User: How can a nanobody hold a site that sets greasy helical side chains beside loops rich in small and polar residues? The target is a thioredoxin-like fold domain-containing protein from Chloroflexota.

Target: MTIIFSENLCCYSCLEFEMKSVKLFVCSGCSECEAAITFMEMWQQTHPNCDTQIVSIFDDPREVVILGIKSTPALVIDDELIGQELSVEALDRHLKQVFDIAT

Starting nanobody: QVQLQESGGGLVQAGGSLRLSCAASRSLGIKTMTNWYRQPPGMQRELVATIQRDGRTSYADSVKGRFTISRDRARNTVYLQMNSLKPEDTGVYYCNAMDFSWGSTRFDIYWGQGTQVTVSS

This is the structural model for those sequences.
Amino acid sequence: MTIIFSENLCCYSCLEFEMKSVKLFVCSGCSECEAAITFMEMWQQTHPNCDTQIVSIFDDPREVVILGIKSTPALVIDDELIGQELSVEALDRHLKQVFDIAT
Amino acid sequence: QVQLQESGGGLVQAGGSLRLSCAASRSLGIKTMTNWYRQPPGMQRELVATIQRDGRTSYADSVKGRFTISRDRARNTVYLQMNSLKPEDTGVYYCNAMDFSWGSTRFDIYWGQGTQVTVSS
């Protein structure tokens, strides 16, 4: 049995072992979202135990409207809007805050 | 400020048809995506149909083949043609517009007041 205590935040931050849902809402085809998409793709690779999705606002408008998303990139964790109109730096900061990661 | 007004709701027998209209108080521009939602009694509001900025359409599985969304830009109106209606289509139907004219990543959201659709068996 291998216990991993390092940077795998989704497993460590869930004291009850509940997997968190991480969604990045984007305007597909928009250059403003490209850096955020790249960042979240790297996040997926380094956090395989998170349920991470990149969602186009054009393909699933239901959540966009319900959550009150009015700008992209928008970060949603466990169906809570964490921030919108995010730079990569703000996206990184929010993820570190939610998952309690040291810089 | 944009106002959306739904009309065309009412009482209809199962198997019947209704056409809903969603009229905007002014032109919303070519960068507007319009949705129809419905709220069945005692349930959450659910997406029914979408017409994208470029005119592509999509539908919930429960209404595919029976409902058609269309847009008349000259009249600032979006329609929902509902055919072969079933009692489970009963609910308040809302139109919703997402206007991307401010920028590529920022959008305004507008809601109508809703129109009641009741399908009796």
């Amino acid at each position: 049995m291998t216990i991993i205590f390092s940077e795998n935040l989704c497993c460590y931050s869930c004291l009850e072992f509940e997997m968190k849902s991480v969604k990045l809402f984007v305007c597909s085809g928009c250059s403003e979202c490209e850096a955020a998409i790249t960042f979240m793709e790297m996040w997926q690779q380094t956090h395989p135990n998170c349920d991470t999705q990149i969602v186009s606002i054009f393909d699933d408008p239901r959540e966009v409207v319900i959550l009150g998303i009015k700008s992209t990139p928008a970060l949603v964790i466990d169906d809570e809007l964490i921030g919108q109109e995010l730079s990569v730096e703000a996206l990184d900061r929010h993820l570190k805050q939610v998952f309690d990661i040291a810089t | 400020q944009v106002q959306l007004q739904e009309s065309g709701g009412g009482l209809v027998q199962a198997g019947g048809s209704l056409r809903l209209s969603c009229a905007a108080s002014r032109s919303l521009g070519i960068k507007t995506m319009t949705n129809w939602y419905r709220q069945p009694p005692g349930m959450q509001r659910e997406l029914v149909a979408t017409i994208q900025r470029d005119g592509r359409t999509s539908y919930a599985d429960s209404v595919k083949g029976r409902f058609t969304i269309s847009r008349d830009r000259a009249r600032n109106t979006v329609y929902l043609q509902m055919n072969s209606l079933k009692p489970e289509d009963t609910g308040v139907y809302y139109c919703n517009a997402m206007d991307f004219s401010w920028g590529s990543t920022r959008f305004d959201i507008y809601w109508g007041q809703g129109t009641q659709v009741t399908v009796s068996s």

Advisor: It has to cover nonpolar surface while replacing the hydrogen bonds that displaced water provided. Initially, binder M33, M98, F100 and F107 pack against the target's helical patch of I57, F58, P61 and V64, while framework Y37 and W111 cover target V65. CDR3 also hydrogen-bonds to the backbone of target loop residues K70 and T72. Numbering is sequential along each chain, not by an antibody scheme. All structures and binding effects here are computed, not measured.

User: What happens with N35→D in CDR1 and I109→A in CDR3?

Advisor: The variant ranks worse and is dropped. N35 grazed target P61, and I109 grazed target V65, I69 and K70; now no reliable pose emerges. Either adding charge or removing nonpolar bulk could be responsible.

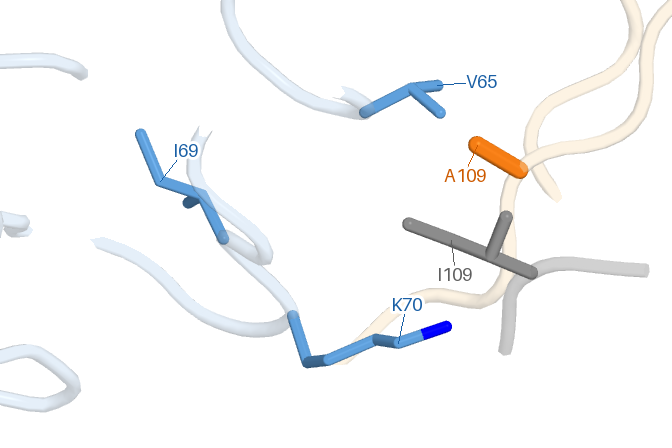
I109→A near target V65, I69 and K70, with the old side chain gray, the new one orange and target residues blue. Here and below, any dashes link polar atoms that lie close in one sampled model; the text follows the consensus of the predictions, so the two can differ.

User: And Q52→K in CDR2?

Advisor: Predicted affinity falls, so Q52 stays. Its amide hydrogen-bonded to the backbone of target F58, and the longer, charged lysine may not reproduce that fit, though its pose is uncertain.

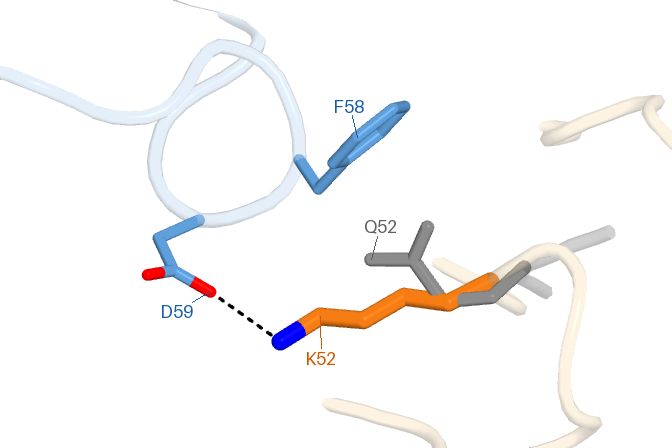
Q52→K beside target F58 and D59.

User: What about F100→V in CDR3?

Advisor: It ranks about the same, and the baseline stands. Phenylalanine packed against target I57 and F58, while valine keeps only F58. The ring seems dispensable in this setting.

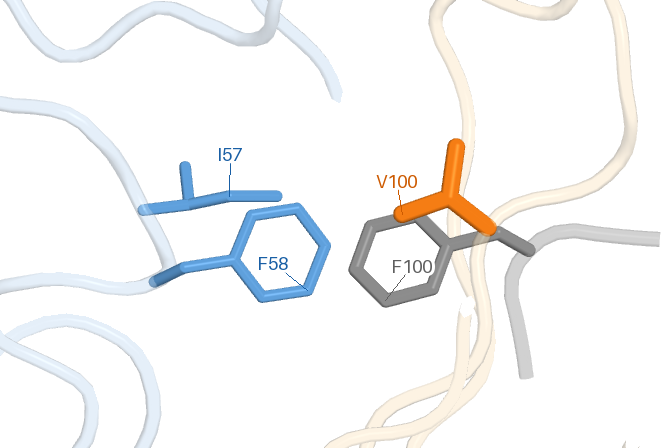
F100→V with target I57 and F58.

User: How does M33→L in CDR1 fare?

Advisor: It is a poorer predicted binder and is set aside. Methionine lay against target F58 and P61, but the leucine variant cannot be placed confidently. A flexible, unbranched chain may suit that surface better.

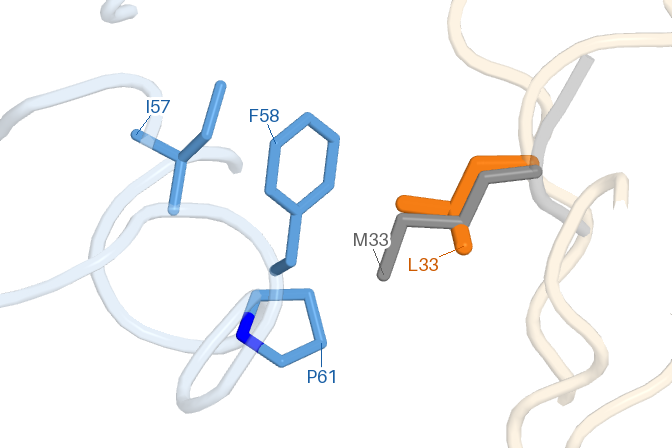
M33→L, laid onto the earlier pose, with target I57, F58 and P61.

User: Suppose CDR3 takes T105→G and F107→L.

Advisor: The modelled interaction gets stronger, making this the baseline. G105 gives up threonine's packing on target E32, keeps the backbone pairing with T72 and adds a hydrogen bond to S71. L107 covers less than phenylalanine but retains target I57 and the backbone pairing with K70. Binder M98 gains target P61 and F100 gains C27 and C30, although binder R106 loses its salt bridge to target E85. Smaller residues may let the loop settle differently, but neither mutation can be credited alone.

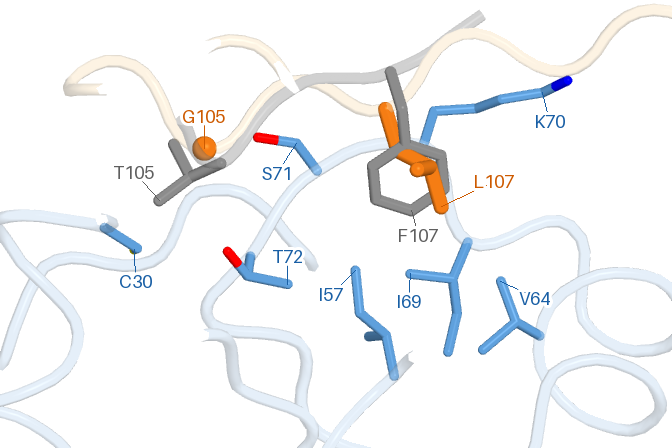
F107→L and T105→G near target I57, V64, K70, S71 and T72.

User: What does I109→F do?

Advisor: A weaker binder is expected, so isoleucine remains. It lightly touched target V64, V65, I69 and K70. No dependable pose appears with phenylalanine, whose ring may be too bulky here.

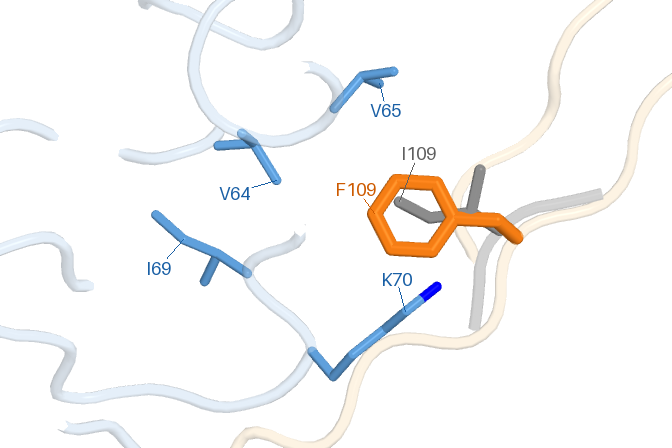
I109→F with target V64, V65, I69 and K70.

User: And G103→A in CDR3?

Advisor: Predicted affinity drops, and glycine is kept. Its backbone hydrogen-bonded to target G29 and S31, whereas alanine makes no lasting contact. Binder G105 also loses its pairing with target T72. The loop probably needs a conformation or close approach that a methyl group hinders.

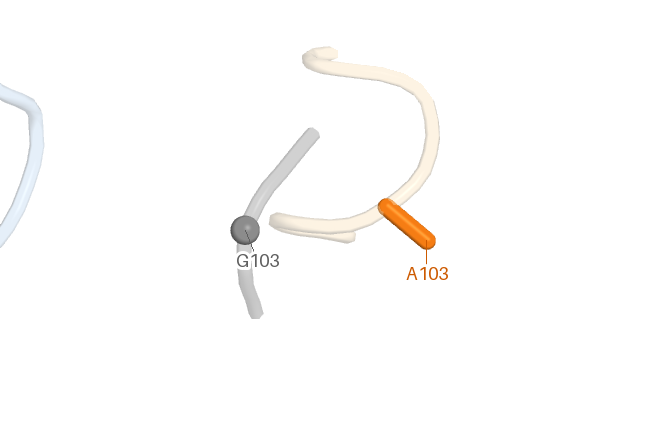
G103→A, with the old binder laid onto the new pose and no target residue near enough to draw.

User: How about T50→L in CDR2 with G105→K?

Advisor: This ranks far worse and is discarded. T50 skimmed target P61, and G105 bonded to target S71 and T72; the variant has no trustworthy pose. Either larger side chain could crowd the interface.

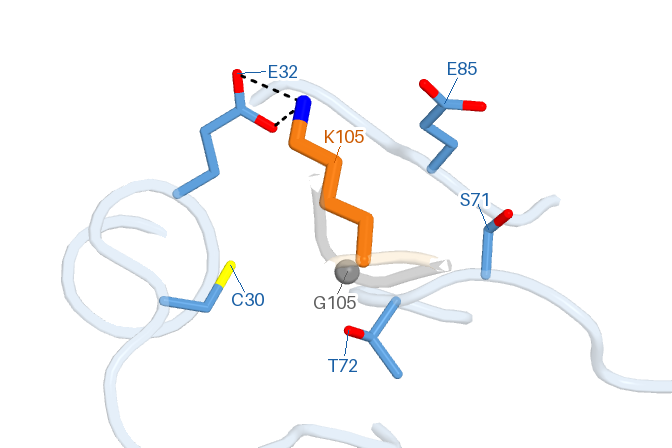
G105→K near target C30, E32, S71, T72 and E85.

User: What comes of T32→S and N35→S in CDR1?

Advisor: Predicted affinity rises sharply, and both join the baseline. Position 32 goes from no stable contact to brushing target F58, while position 35 loses its light touch on P61. Binder K31 now hydrogen-bonds to target S28 and packs on F58. Binder Q52 trades its hydrogen bond to F58 for packing, and F100 leaves F58. The smaller residues may let CDR1 reseat, though their separate effects are unknown.

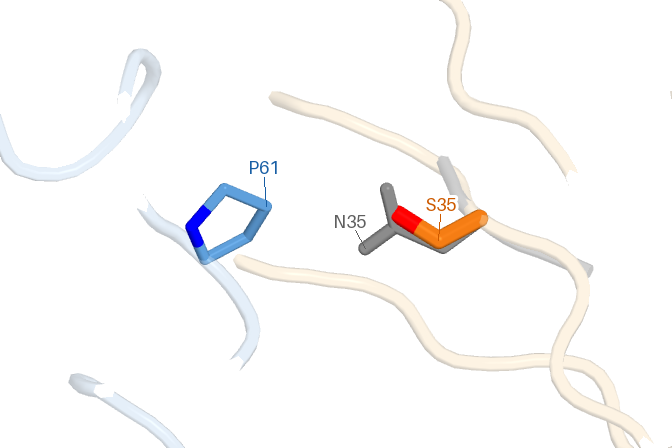
N35→S beside target P61.

User: And W102→F with R106→H, both in CDR3?

Advisor: The modelled interaction is essentially unchanged, so neither is adopted. Either ring at 102 rests on target G29. Arginine only skimmed target K70 and S71, and histidine's new hydrogen bond to the K70 backbone brings the pair no net gain.

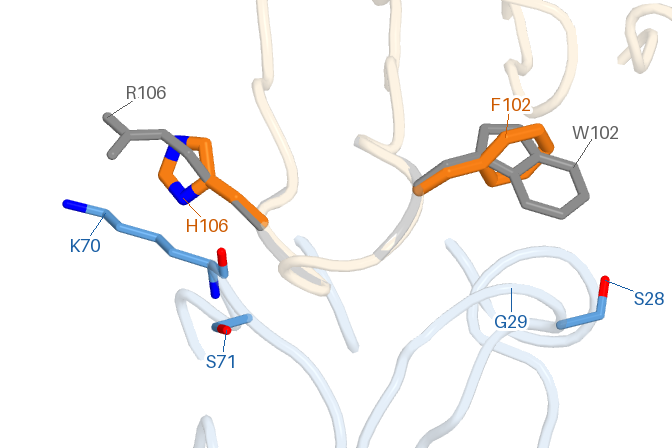
W102→F and R106→H with target S28, G29, K70 and S71.

User: What does T50→R give?

Advisor: A much poorer predicted binder, so threonine stays. Its slight contact with target P61 gives way to an unresolved pose. Together with the earlier leucine variant, this suggests little room at 50.

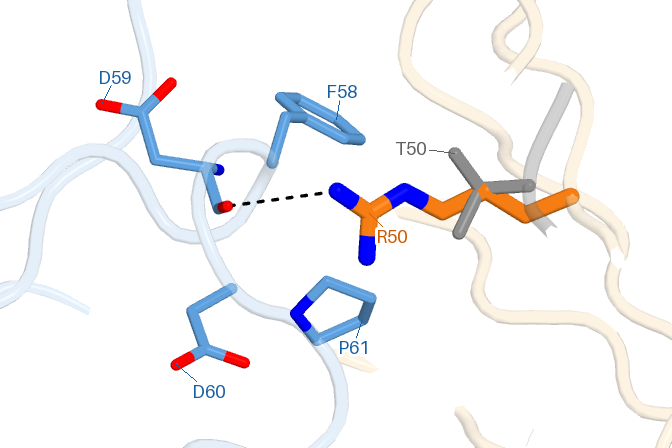
T50→R near target F58, D59, D60 and P61.

User: How does I109→Y compare?

Advisor: The modelled interaction gets much weaker, and the baseline holds. Where isoleucine grazed target V64, V65 and I69, tyrosine packs on them and hydrogen-bonds to the V64 and I69 backbone. However, binder M98 loses target I57 and F100 loses T72. As with phenylalanine, a ring here may displace the rest of CDR3.

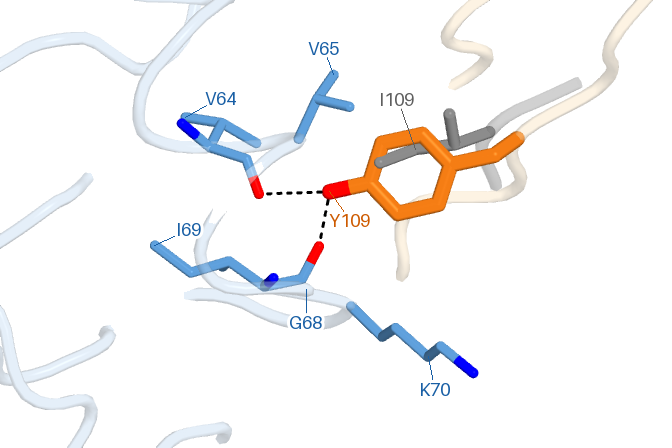
I109→Y with target V64, V65, G68, I69 and K70.

User: What about K31→R in CDR1 with R106→Q?

Advisor: The pair ranks worse and is not kept. R31 retains lysine's contacts with target S28 and F58, adding C27 and the S28 backbone, while Q106 remains peripheral near target K70 and S71. Binder G103 loses its backbone pairing with target G29, which may outweigh those additions.

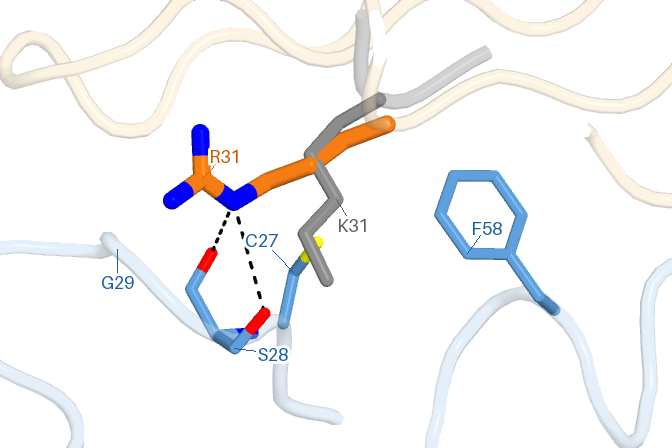
K31→R with target C27, S28, G29 and F58.

User: And F100→V together with W102→P?

Advisor: Predicted affinity holds level, leaving the baseline in place. Valine swaps the ring's contacts with target C27, C30, I57 and T72 for F58, and proline lacks tryptophan's steady contact with G29. Binder G103 loses its bond to target G29, and G105 shifts a bond from target S71 to T72. These contacts do not explain the tie.

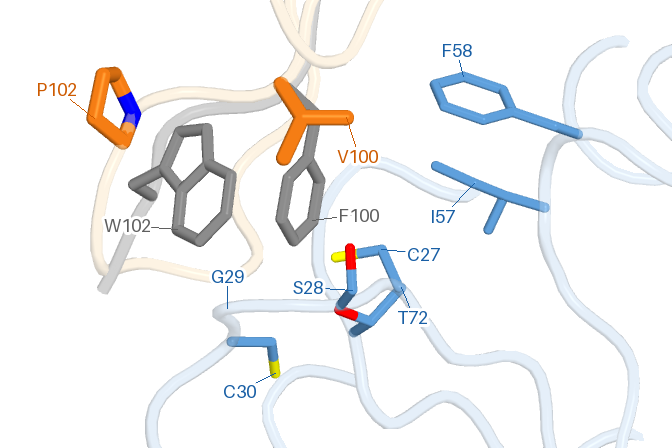
F100→V and W102→P near target C27, G29, C30, I57, F58 and T72.

User: What follows from S32→L with R106→Y?

Advisor: A far weaker binder is expected, and both are left out. Unlike arginine, Y106 packs on target S71 and E85 and hydrogen-bonds to E85. But L32 loses serine's touch on target F58, binder K31 loses S28 and F58, and M98 loses I57. Leucine may undo the CDR1 arrangement, although tyrosine could share the blame.

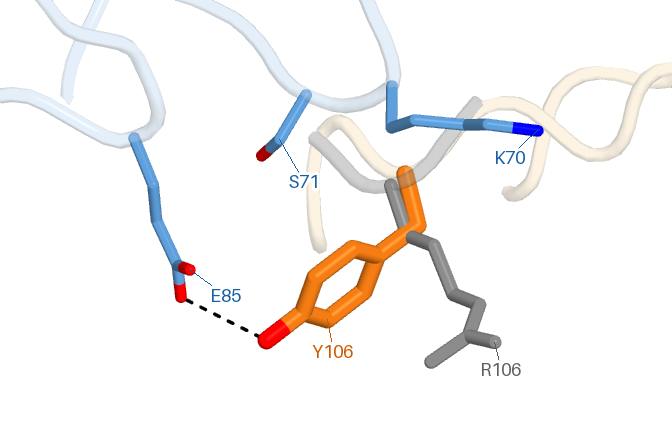
R106→Y with target K70, S71 and E85.

User: How do F100→S and L107→W fare?

Advisor: Predicted affinity falls steeply, so neither carries forward. Serine abandons the ring's packing and just brushes target F58. Tryptophan keeps leucine's contacts and spreads onto target V64, I69, S71 and T72, yet binder M98 loses I57, F58 and P61. The extra coverage apparently cannot replace that central nonpolar packing.

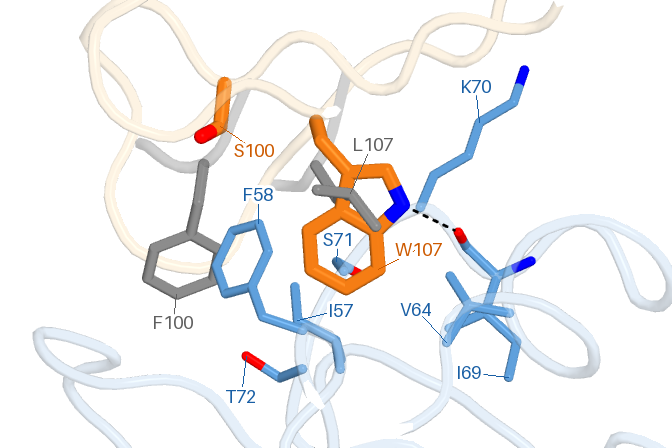
L107→W and F100→S near target I57, F58, V64, K70 and T72.

User: And W102→P alone?

Advisor: It is a better predicted binder and becomes the baseline. Proline packs on target G29 as tryptophan did, and binder K31 loses its packing on target F58, so contacts do not explain the gain. Proline may stiffen the turn before G103. Since the version with V100 only tied, phenylalanine appears preferable in this background.

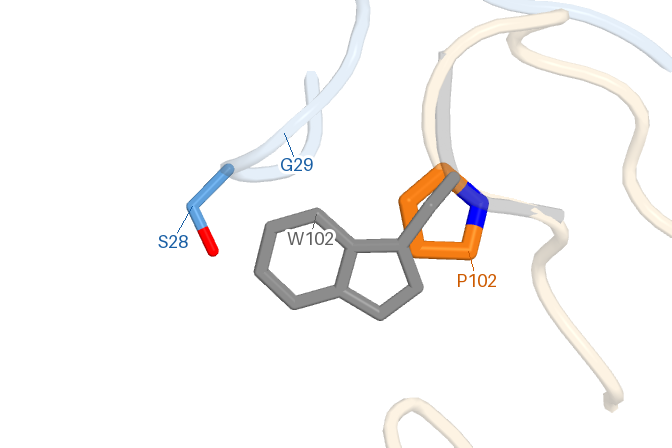
W102→P beside target S28 and G29.

User: Which design is best overall?

Advisor: The one carrying T32→S, N35→S, W102→P, T105→G and F107→L. It ranks far better than the start, with a confidently modelled interface.

Final nanobody: QVQLQESGGGLVQAGGSLRLSCAASRSLGIKSMTSWYRQPPGMQRELVATIQRDGRTSYADSVKGRFTISRDRARNTVYLQMNSLKPEDTGVYYCNAMDFSPGSGRLDIYWGQGTQVTVSS

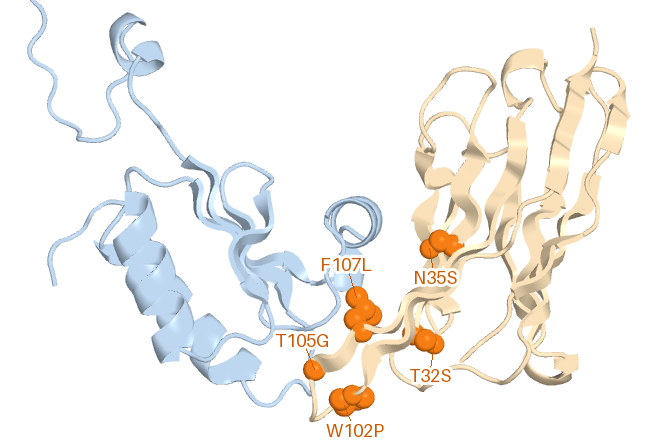
The whole final complex, with the target pale blue, the binder pale orange and side chains differing from the start as orange spheres.

User: So what does this target want from a binder?

Advisor: The predictions favor flexible nonpolar side chains, binder M33 and M98, on the helical patch around target F58 and P61. Binder F100 spans target C27, C30, I57 and T72, L107 adds packing on I57, and I109 and W111 cover target V65.

For the target's loops, they favor a compact CDR3 that bonds through its backbone: G103 to target G29 and S31, G105 to S71 and T72, and L107 to K70, with proline at 102. In CDR1, they favor the serine pair at 32 and 35, with K31 reaching target S28.

They disfavor rings at 109, long side chains at 50, leucine at 33, lysine at 52 and even alanine at 103. Above all, they weigh against new contacts that come at the cost of the central packing or backbone hydrogen bonds.